The antibody covers a patch of strands and adjoining loops on the C-terminal domain of a type II secretion system GspB protein from a Burkholderiales bacterium. Every structure and outcome described here is a prediction, and none rests on a measurement.

Target sequence: MDPAPAPTPSSKVPTLAELPDDVRRSLPSLSVSGAMYSDSPANRMLLINNRVFHEGDQPVAGLVLEEIRLKSAVFRYRGTRYAVSY

Starting antibody Fv: VH: EVQLVESGGGLVQPDGSLRLSCAVSGYISEKIYSMNWIRQTPGKGLEWVASVFSFGAKYYNPSVKGRITISRDGSKNTFYLQMNSLRAEDTAVYYCAKGSVLQGMLVIDVWGQGTLVTVSS VL: DIQLTQSPSSLSASVGDRVTITCRASKSLSFAGSNSLNWYQQKPGRAPKLLIYAASNLQSGVPSRFSGSGSGTDFTLTISSLQPEDFATYYCQQNLTPLTTFGQGTKVEIK

Structure prediction before any mutation:
């Protein structure tokens, strides 16, 4: 087995503030109020507008919640990845 | 069935302090995702005061301007509301109320009986 | 800050009447295909009780004469045939963000 899994393209993901202005304006506006992290992926959850989402969910059309980390969450919208800190 | 019991209310002088407690007991069929403090002036409406989420985030009504702190003990069975610099307008019945997830949405579904705080002039 | 305005502030009604209470939000409560608007009943000297969540979902144990409707900014609680135990104050509540707010309440009194 190759011991080097792709370690984390998500660890280099730009924040909202780091995105170009035109890209940032095209993103859906969401209120992320917090997350519950777990070593078990099925138990990870993110509260967006007080609704529960899990990794892989689409809170709005075209927006994928890719990863829930301890202090941030990674989203993908139409090929653009970005992180929201909490 | 989950039961919430508030305690710690009473008469307090202006600019005084008081700590309210919310004890959780009974069978919990769903996770407690938040604990919320809501107050009600006698004969008037409901006003949200503060919330703490199961992941630790805390939120406060801007009207309480850092005079109020919500917390929980390490056992997760008791929640507290520390109230400082109390004013006459803080006179109210204080409820604790738990948040559950219903159909993917956080909803405040179970309330305690309330505890009265009276700030005398 | 999302304000909720209920109408009317109070009403008098007889047993058997159809009662309608409205709640208007200062901004849309729609998100992800549903609305973050809940309804509570409070009887004198008692804690509030959840009736309706997400605008139209009836909480377990709540009689079917209660229903909720509406979307966006305009919401309605309906009691189809008022019963003696329904005389109470009703509150709407928005939970779109962690900074939750309540309407001012609607008192339903016996005529």
């Amino acid at each position: 087995m190759d011991p080097a899994p792709a370690p984390t393209p998500s660890s280099k993901v730009p924040t909202l503030a780091e995105l170009p202005d035109d890209v940032r304006r095209s993103l859906p506006s969401l209120s992320v109020s917090g997350a519950m992290y777990s070593d078990s992926p099925a138990n990870r959850m993110l509260l967006i507008n007080n609704r529960v989402f899990h990794e892989g969910d689409q809170p709005v059309a075209g927006l994928v919640l890719e990863e829930i980390r301890l202090k941030s969450a990674v989203f993908r919208y139409r090929g653009t990845r970005y992180a929201v800190s909490y | 069935e989950v039961q919430l019991v508030e305690s710690g209310g009473g008469l307090v002088q202006p600019d005084g302090s008081l700590r309210l407690s919310c004890a959780v007991s009974g069978y919990i069929s769903e996770k407690i995702y938040s604990m919320n403090w809501i107050r009600q002036t006698p004969g008037k409406g409901l006003e949200w005061v503060a919330s703490v989420f199961s992941f630790g985030a805390k939120y406060y009504n801007p009207s309480v301007k850092g005079r109020i702190t919500i917390s929980r003990d390490g056992s997760k069975n008791t929640f507290y509301l520390q109230m400082n610099s109390l004013r006459a307008e803080d006179t109210a019945v204080y409820y604790c109320a738990k948040g559950s997830v219903l159909q993917g949405m956080l909803v405040i579904d179970v309330w305690g009986q309330g505890t009265l705080v009276t700030v005398s002039s | 800050d999302i304000q909720l305005t209920q109408s009317p502030s109070s009403l008098s009604a007889s047993v058997g009447d159809r009662v309608t209470i409205t709640c208007r939000a200062s901004k849309s409560l729609s998100f992800a295909g549903s609305n973050s608007l809940n309804w509570y009943q409070q009887k004198p000297g008692r804690a509030p009780k959840l009736l309706i969540y997400a605008a139209s979902n009836l909480q377990s144990g709540v009689p079917s004469r209660f229903s909720g409707s509406g979307s966006g900014t305009d919401f309605t609680l309906t009691i189809s045939s008022l019963q003696p135990e329904d005389f109470a104050t009703y509150y709407c509540q928005q939970n779109l963000t962690p900074l939750t707010t309540f309407g001012q309440g609607t008192k339903v009194e016996i005529k």

Residues are numbered sequentially along each chain, not by an antibody scheme. Each trial makes a substitution in the parent, the best design so far.

How does light-chain Asn95→Thr, which replaces a CDR-L3 residue hydrogen-bonded to target Asn50, compare with the parent?

It probably underperforms. The variant cannot be placed reliably on the target, so its contacts are unknown. The shorter, branched threonine may be unable to reproduce the asparagine's hydrogen bonding. The parent stays.

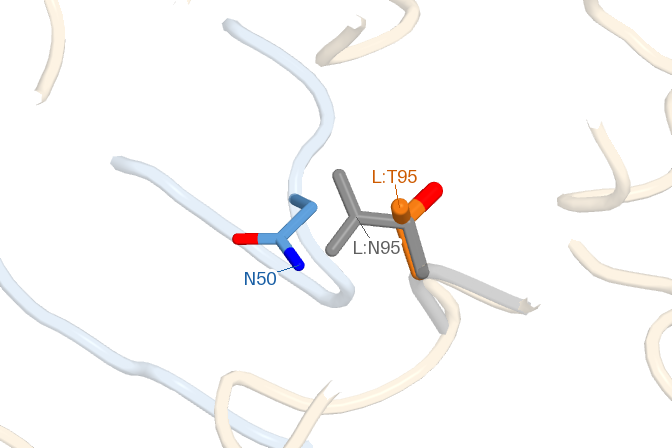
Light-chain Asn95→Thr, laid onto the parent's pose beside target Asn50, with the old side chain gray, the new one orange and the target blue. In every panel, a dashed line is a polar contact in that particular model; the discussion ignores those that don't recur across predictions.

Light-chain Leu96 in CDR-L3 rests against target Asn49. What does Leu96→His do to binding?

Predicted binding is about unchanged. Histidine keeps that contact and hydrogen-bonds to target Asn49 and Arg51. The new bonds may only repay the cost of taking polar groups out of water. Leucine is kept.

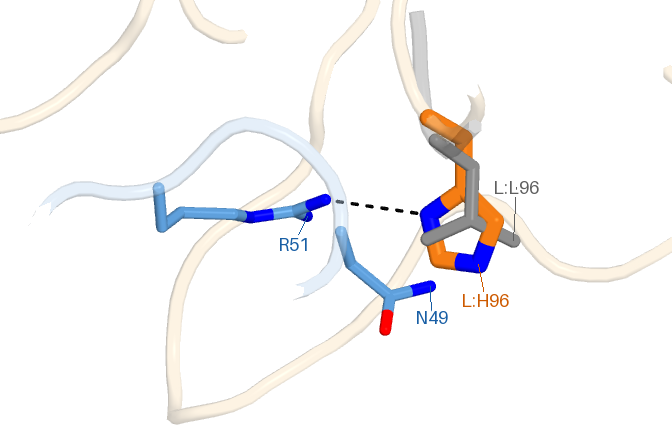
Light-chain Leu96→His with target Asn49 and Arg51.

Heavy-chain Phe53 in CDR-H2 touches target Leu47. Does Phe53→Thr qualify as an improvement?

It does, with a large predicted gain, and the variant becomes the parent. Threonine makes no lasting contact itself, but heavy-chain Lys31 now reaches target Met36, and backbone hydrogen bonds link light-chain Leu96 to target Asn49 and heavy-chain Phe55 to target Ala35. Removing the bulky ring probably lets the surrounding loops settle more closely.

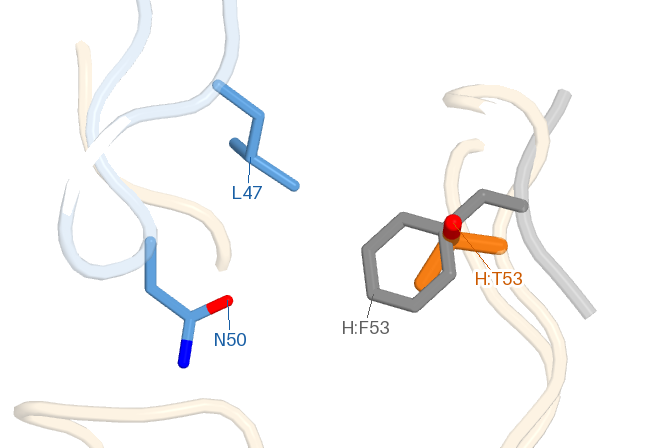
Heavy-chain Phe53→Thr with target Leu47 and Asn50.

Heavy-chain Phe55 in CDR-H2 lies across target Gly34, Ala35, Met36 and Leu47. Would Phe55→Asn cost any binding?

Yes, predicted binding falls. Asparagine touches only target Gly34 and Ala35, and the backbone bond to Ala35 disappears. A small polar amide is probably a poor cover for the methionine and leucine. The parent stays.

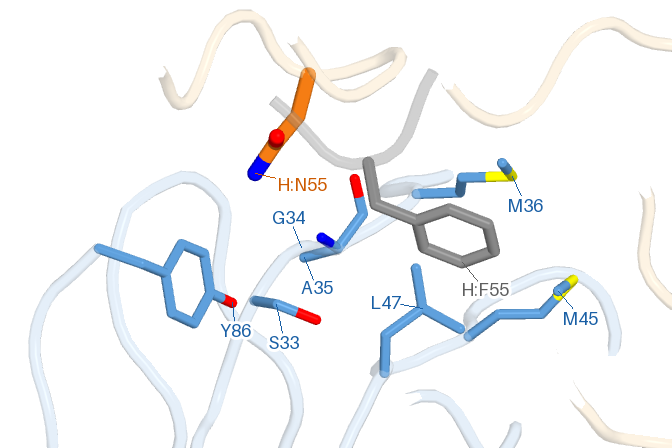
Heavy-chain Phe55→Asn among target residues including Gly34, Ala35, Met36 and Leu47.

Light-chain Phe31 in CDR-L1 nestles among target Leu30, Ile48, Asn49, Arg51, Phe53 and Val60, with a backbone hydrogen bond to Arg51. Does Phe31→Thr affect binding at all?

Yes, it is predicted to weaken binding greatly, and no dependable bound arrangement emerges. Threonine is probably too small and polar to fill this largely hydrophobic pocket. Phenylalanine is kept.

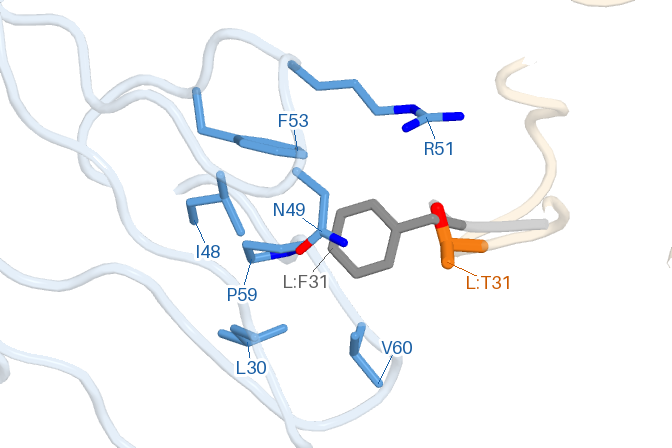
Light-chain Phe31→Thr, laid onto the parent's pose, near target Leu30, Ile48, Phe53 and Val60.

How does light-chain Phe31→Leu, in that same pocket, compare with the parent?

It probably does far worse, again without a trustworthy placement, and is dropped. Since leucine is hydrophobic too, the pocket seems to need the size or flat aromatic face of the ring.

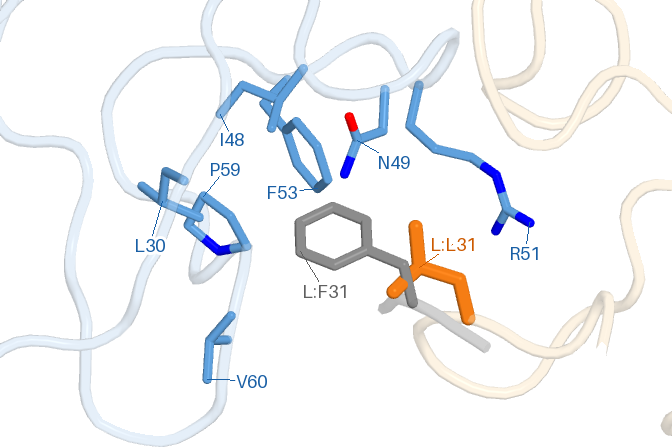
Light-chain Phe31→Leu near target Leu30, Ile48, Phe53 and Val60.

Heavy-chain Leu106 in CDR-H3 touches target Asn50 and pairs with its backbone. What follows from Leu106→Ile?

Modelled binding becomes weaker. Isoleucine keeps the backbone pairing and touches target Leu47, but heavy-chain Lys31 and Tyr33 lose target Met36, and light-chain Leu96 loses its bond to target Asn49. Branching next to the backbone may shift how the antibody sits. The parent stays.

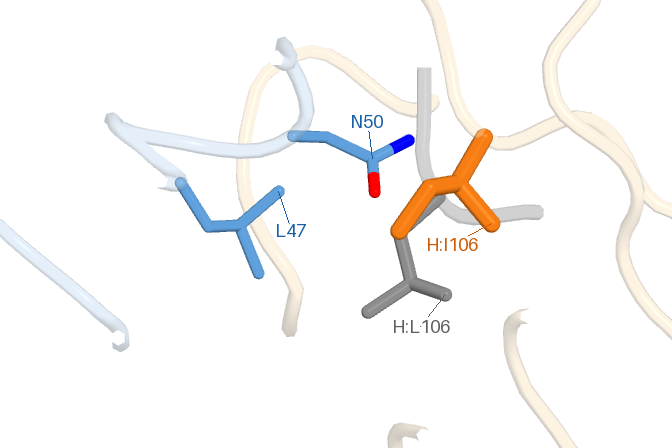
Heavy-chain Leu106→Ile with target Leu47 and Asn50.

Heavy-chain Lys31 in CDR-H1 leans on target Met36. Does Lys31→Pro earn a place in the design?

It does not, as predicted binding goes down. Proline still touches target Met36, and heavy-chain Ile32 gains target Met45, but heavy-chain Tyr33 leaves Met36 and the bond from light-chain Leu96 to target Asn49 is lost. Proline's constrained backbone may reshape the loop unfavorably.

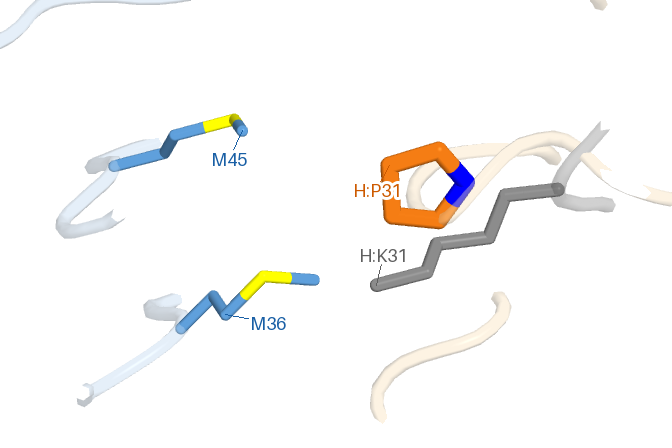
Heavy-chain Lys31→Pro with target Met36 and Met45.

Heavy-chain Tyr59 in CDR-H2 sits against target Ser33. Would Tyr59→His give up some binding?

No, it is predicted to gain, and the variant becomes the parent. Histidine still touches target Ser33, while heavy-chain Lys31 and Tyr33 lose target Met36. A smaller polar ring may suit the serine, but the contacts do not explain the gain.

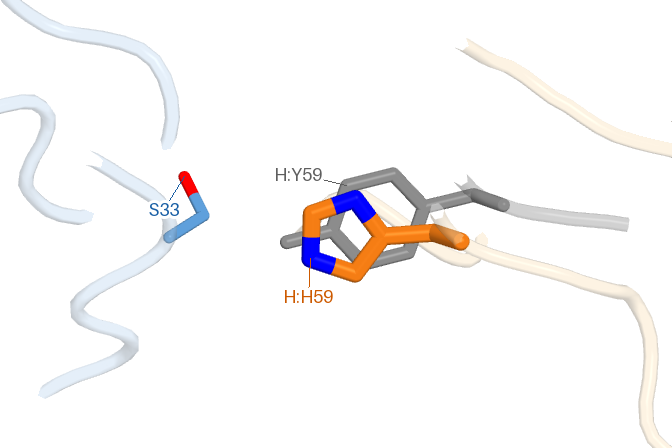
Heavy-chain Tyr59→His with target Ser33.

Heavy-chain Thr53 has no persistent contact with the target. Does the reversal Thr53→Phe make any difference in this parent?

Yes, it weakens computed binding sharply. The ring meets target Ser33 and Leu47, and heavy-chain Lys31 and Tyr33 regain target Met36, but heavy-chain Phe55 loses target Met45. Despite the added contacts, bulk here probably hinders the seating of its neighbors. Threonine is kept.

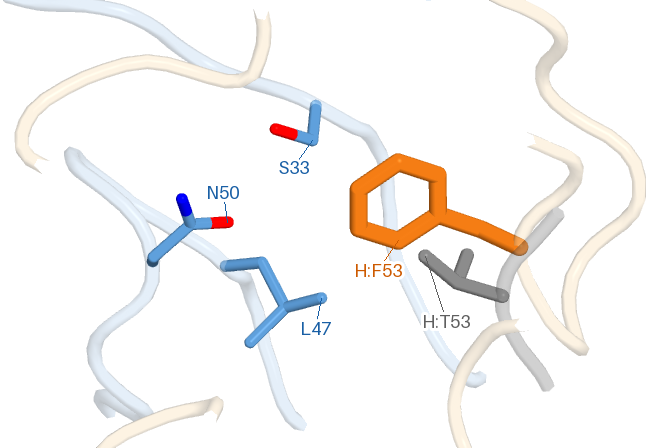
Heavy-chain Thr53→Phe with target Ser33, Leu47 and Asn50.

Heavy-chain Gly104 in CDR-H3 pairs backbone to backbone with target Val52. How does Gly104→Arg measure up to the parent?

It probably matches it. Arginine preserves the pairing, lies along target Arg51, Val52 and Phe53, and forms a salt bridge with target Asp57. The cost of immobilizing and partly dehydrating a long charged side chain may cancel these gains. The parent stays.

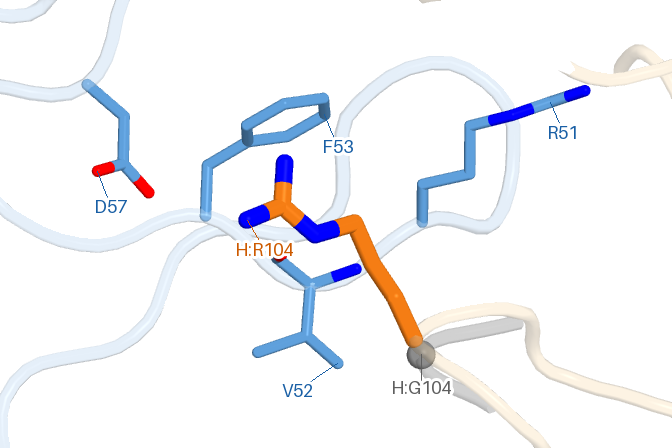
Heavy-chain Gly104→Arg with target Arg51, Val52, Phe53 and Asp57.

Heavy-chain Phe55 now covers target Gly34, Ala35, Met36, Met45 and Leu47. What is the effect of Phe55→Leu?

Binding is expected to weaken. Leucine reaches only target Ala35 and Met36 and loses the backbone bond to Ala35. Together with the asparagine result, this suggests that the patch needs the breadth of the ring, which is kept.

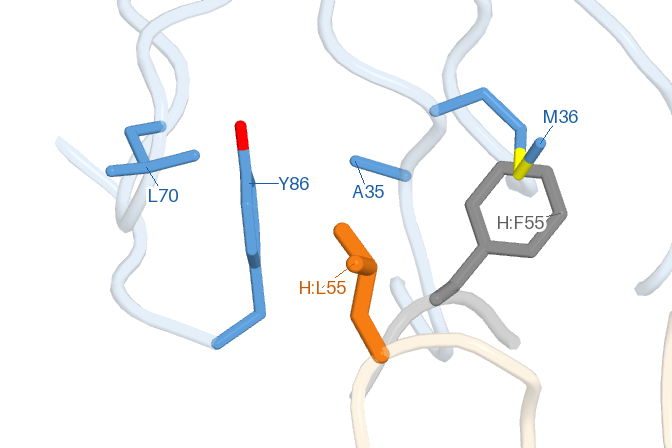
Heavy-chain Phe55→Leu, with the parent laid onto the new pose, near target Ala35, Met36, Leu70 and Tyr86.

Light-chain Thr97 in CDR-L3 touches target Ser31 and makes a backbone hydrogen bond to target Asn50. Is Thr97→Tyr worth adopting?

It is not, as predicted binding drops steeply. No reliable complex is obtained, but the large ring plausibly crowds the loop where it meets target Asn50.

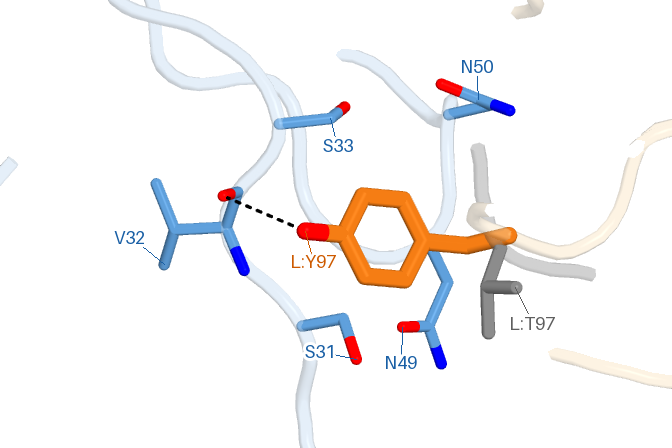
Light-chain Thr97→Tyr near target Ser31, Ser33, Asn49 and Asn50.

Would light-chain Thr97→Asp, at the same site beside target Ser31 and Asn50, sacrifice binding?

No, predicted binding is roughly retained. Aspartate keeps the backbone bond to target Asn50 and lets go of target Ser31. That contact seems dispensable, and a compact side chain may be what matters. The parent stays.

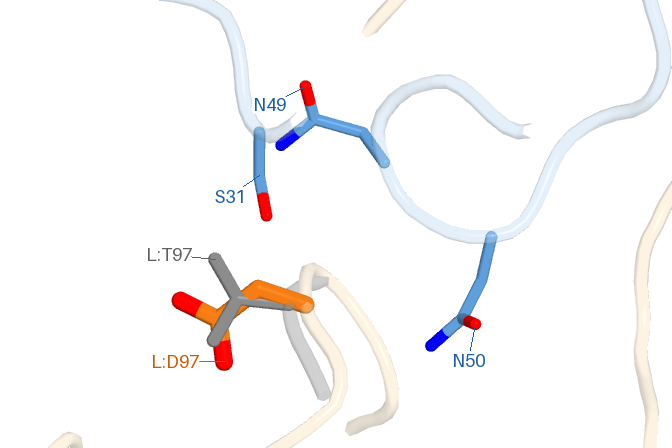
Light-chain Thr97→Asp with target Ser31, Asn49 and Asn50.

Light-chain Thr100 in CDR-L3 has no consistent contact with the target. Does Thr100→Leu change anything?

Yes, it strengthens modelled binding and is carried forward. Leucine only grazes target Asn50, yet heavy-chain Ser54 gains target Met36 and heavy-chain Phe55 gains target Val52, while light-chain Thr97 leaves target Ser31. The benefit is probably indirect, perhaps through tighter packing between the antibody's own loops.

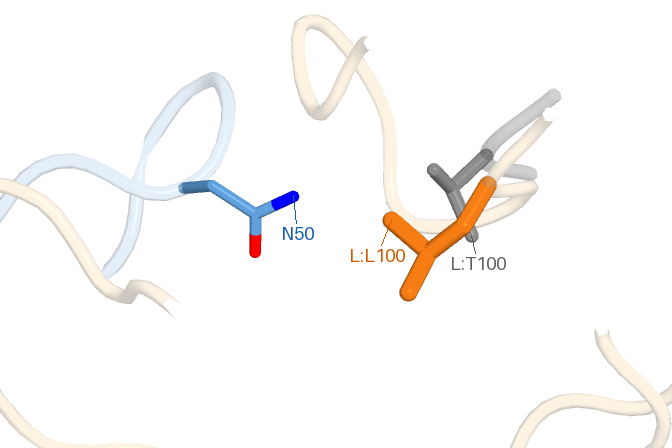
Light-chain Thr100→Leu with target Asn50.

Which design comes out best overall?

It combines heavy-chain Phe53→Thr and Tyr59→His with light-chain Thr100→Leu. Its interface is modelled with confidence, and it is predicted to bind far better than the starting antibody.

Final sequence: VH: EVQLVESGGGLVQPDGSLRLSCAVSGYISEKIYSMNWIRQTPGKGLEWVASVTSFGAKHYNPSVKGRITISRDGSKNTFYLQMNSLRAEDTAVYYCAKGSVLQGMLVIDVWGQGTLVTVSS VL: DIQLTQSPSSLSASVGDRVTITCRASKSLSFAGSNSLNWYQQKPGRAPKLLIYAASNLQSGVPSRFSGSGSGTDFTLTISSLQPEDFATYYCQQNLTPLLTFGQGTKVEIK

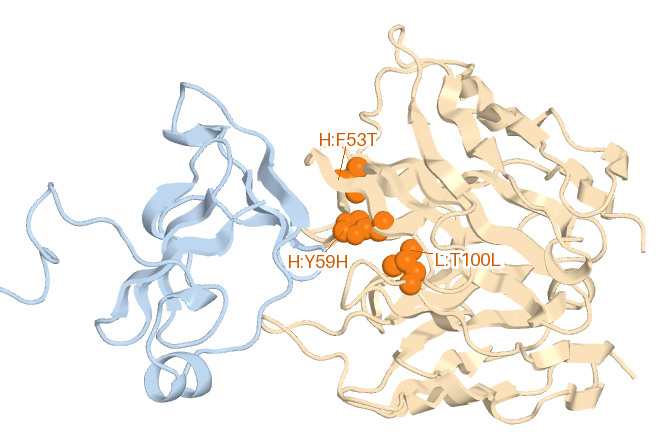
The final complex, with the target pale blue, the antibody pale orange and the substituted side chains as orange spheres.

What does this target want from a binder?

The predictions favor two aromatic anchors: light-chain Phe31 in the pocket lined by target Leu30, Ile48, Phe53 and Val60, and heavy-chain Phe55 over target Ala35, Met36, Met45 and Leu47. Neither leucine nor the small polar residue tried at each can stand in for the ring.

They also favor keeping the hydrogen bonds along target Asn49 to Val52. Heavy-chain Gly104 and Leu106 pair with the target backbone, light-chain residues 95 to 97 hold target Asn49 and Asn50, and light-chain Ser34 and Ser36 hold target Arg51. Asparagine is preferred over threonine at light-chain 95, leucine over isoleucine at heavy-chain 106, and a compact residue over tyrosine at light-chain 97.

The predicted gains lie at positions with little direct contact: a small threonine at heavy-chain 53, histidine at heavy-chain 59 and a hydrophobic leucine at light-chain 100. The predictions discourage a bulky ring at heavy-chain 53 and proline at heavy-chain 31, and they show no clear reward for extra polar contacts from light-chain 96 or heavy-chain 104.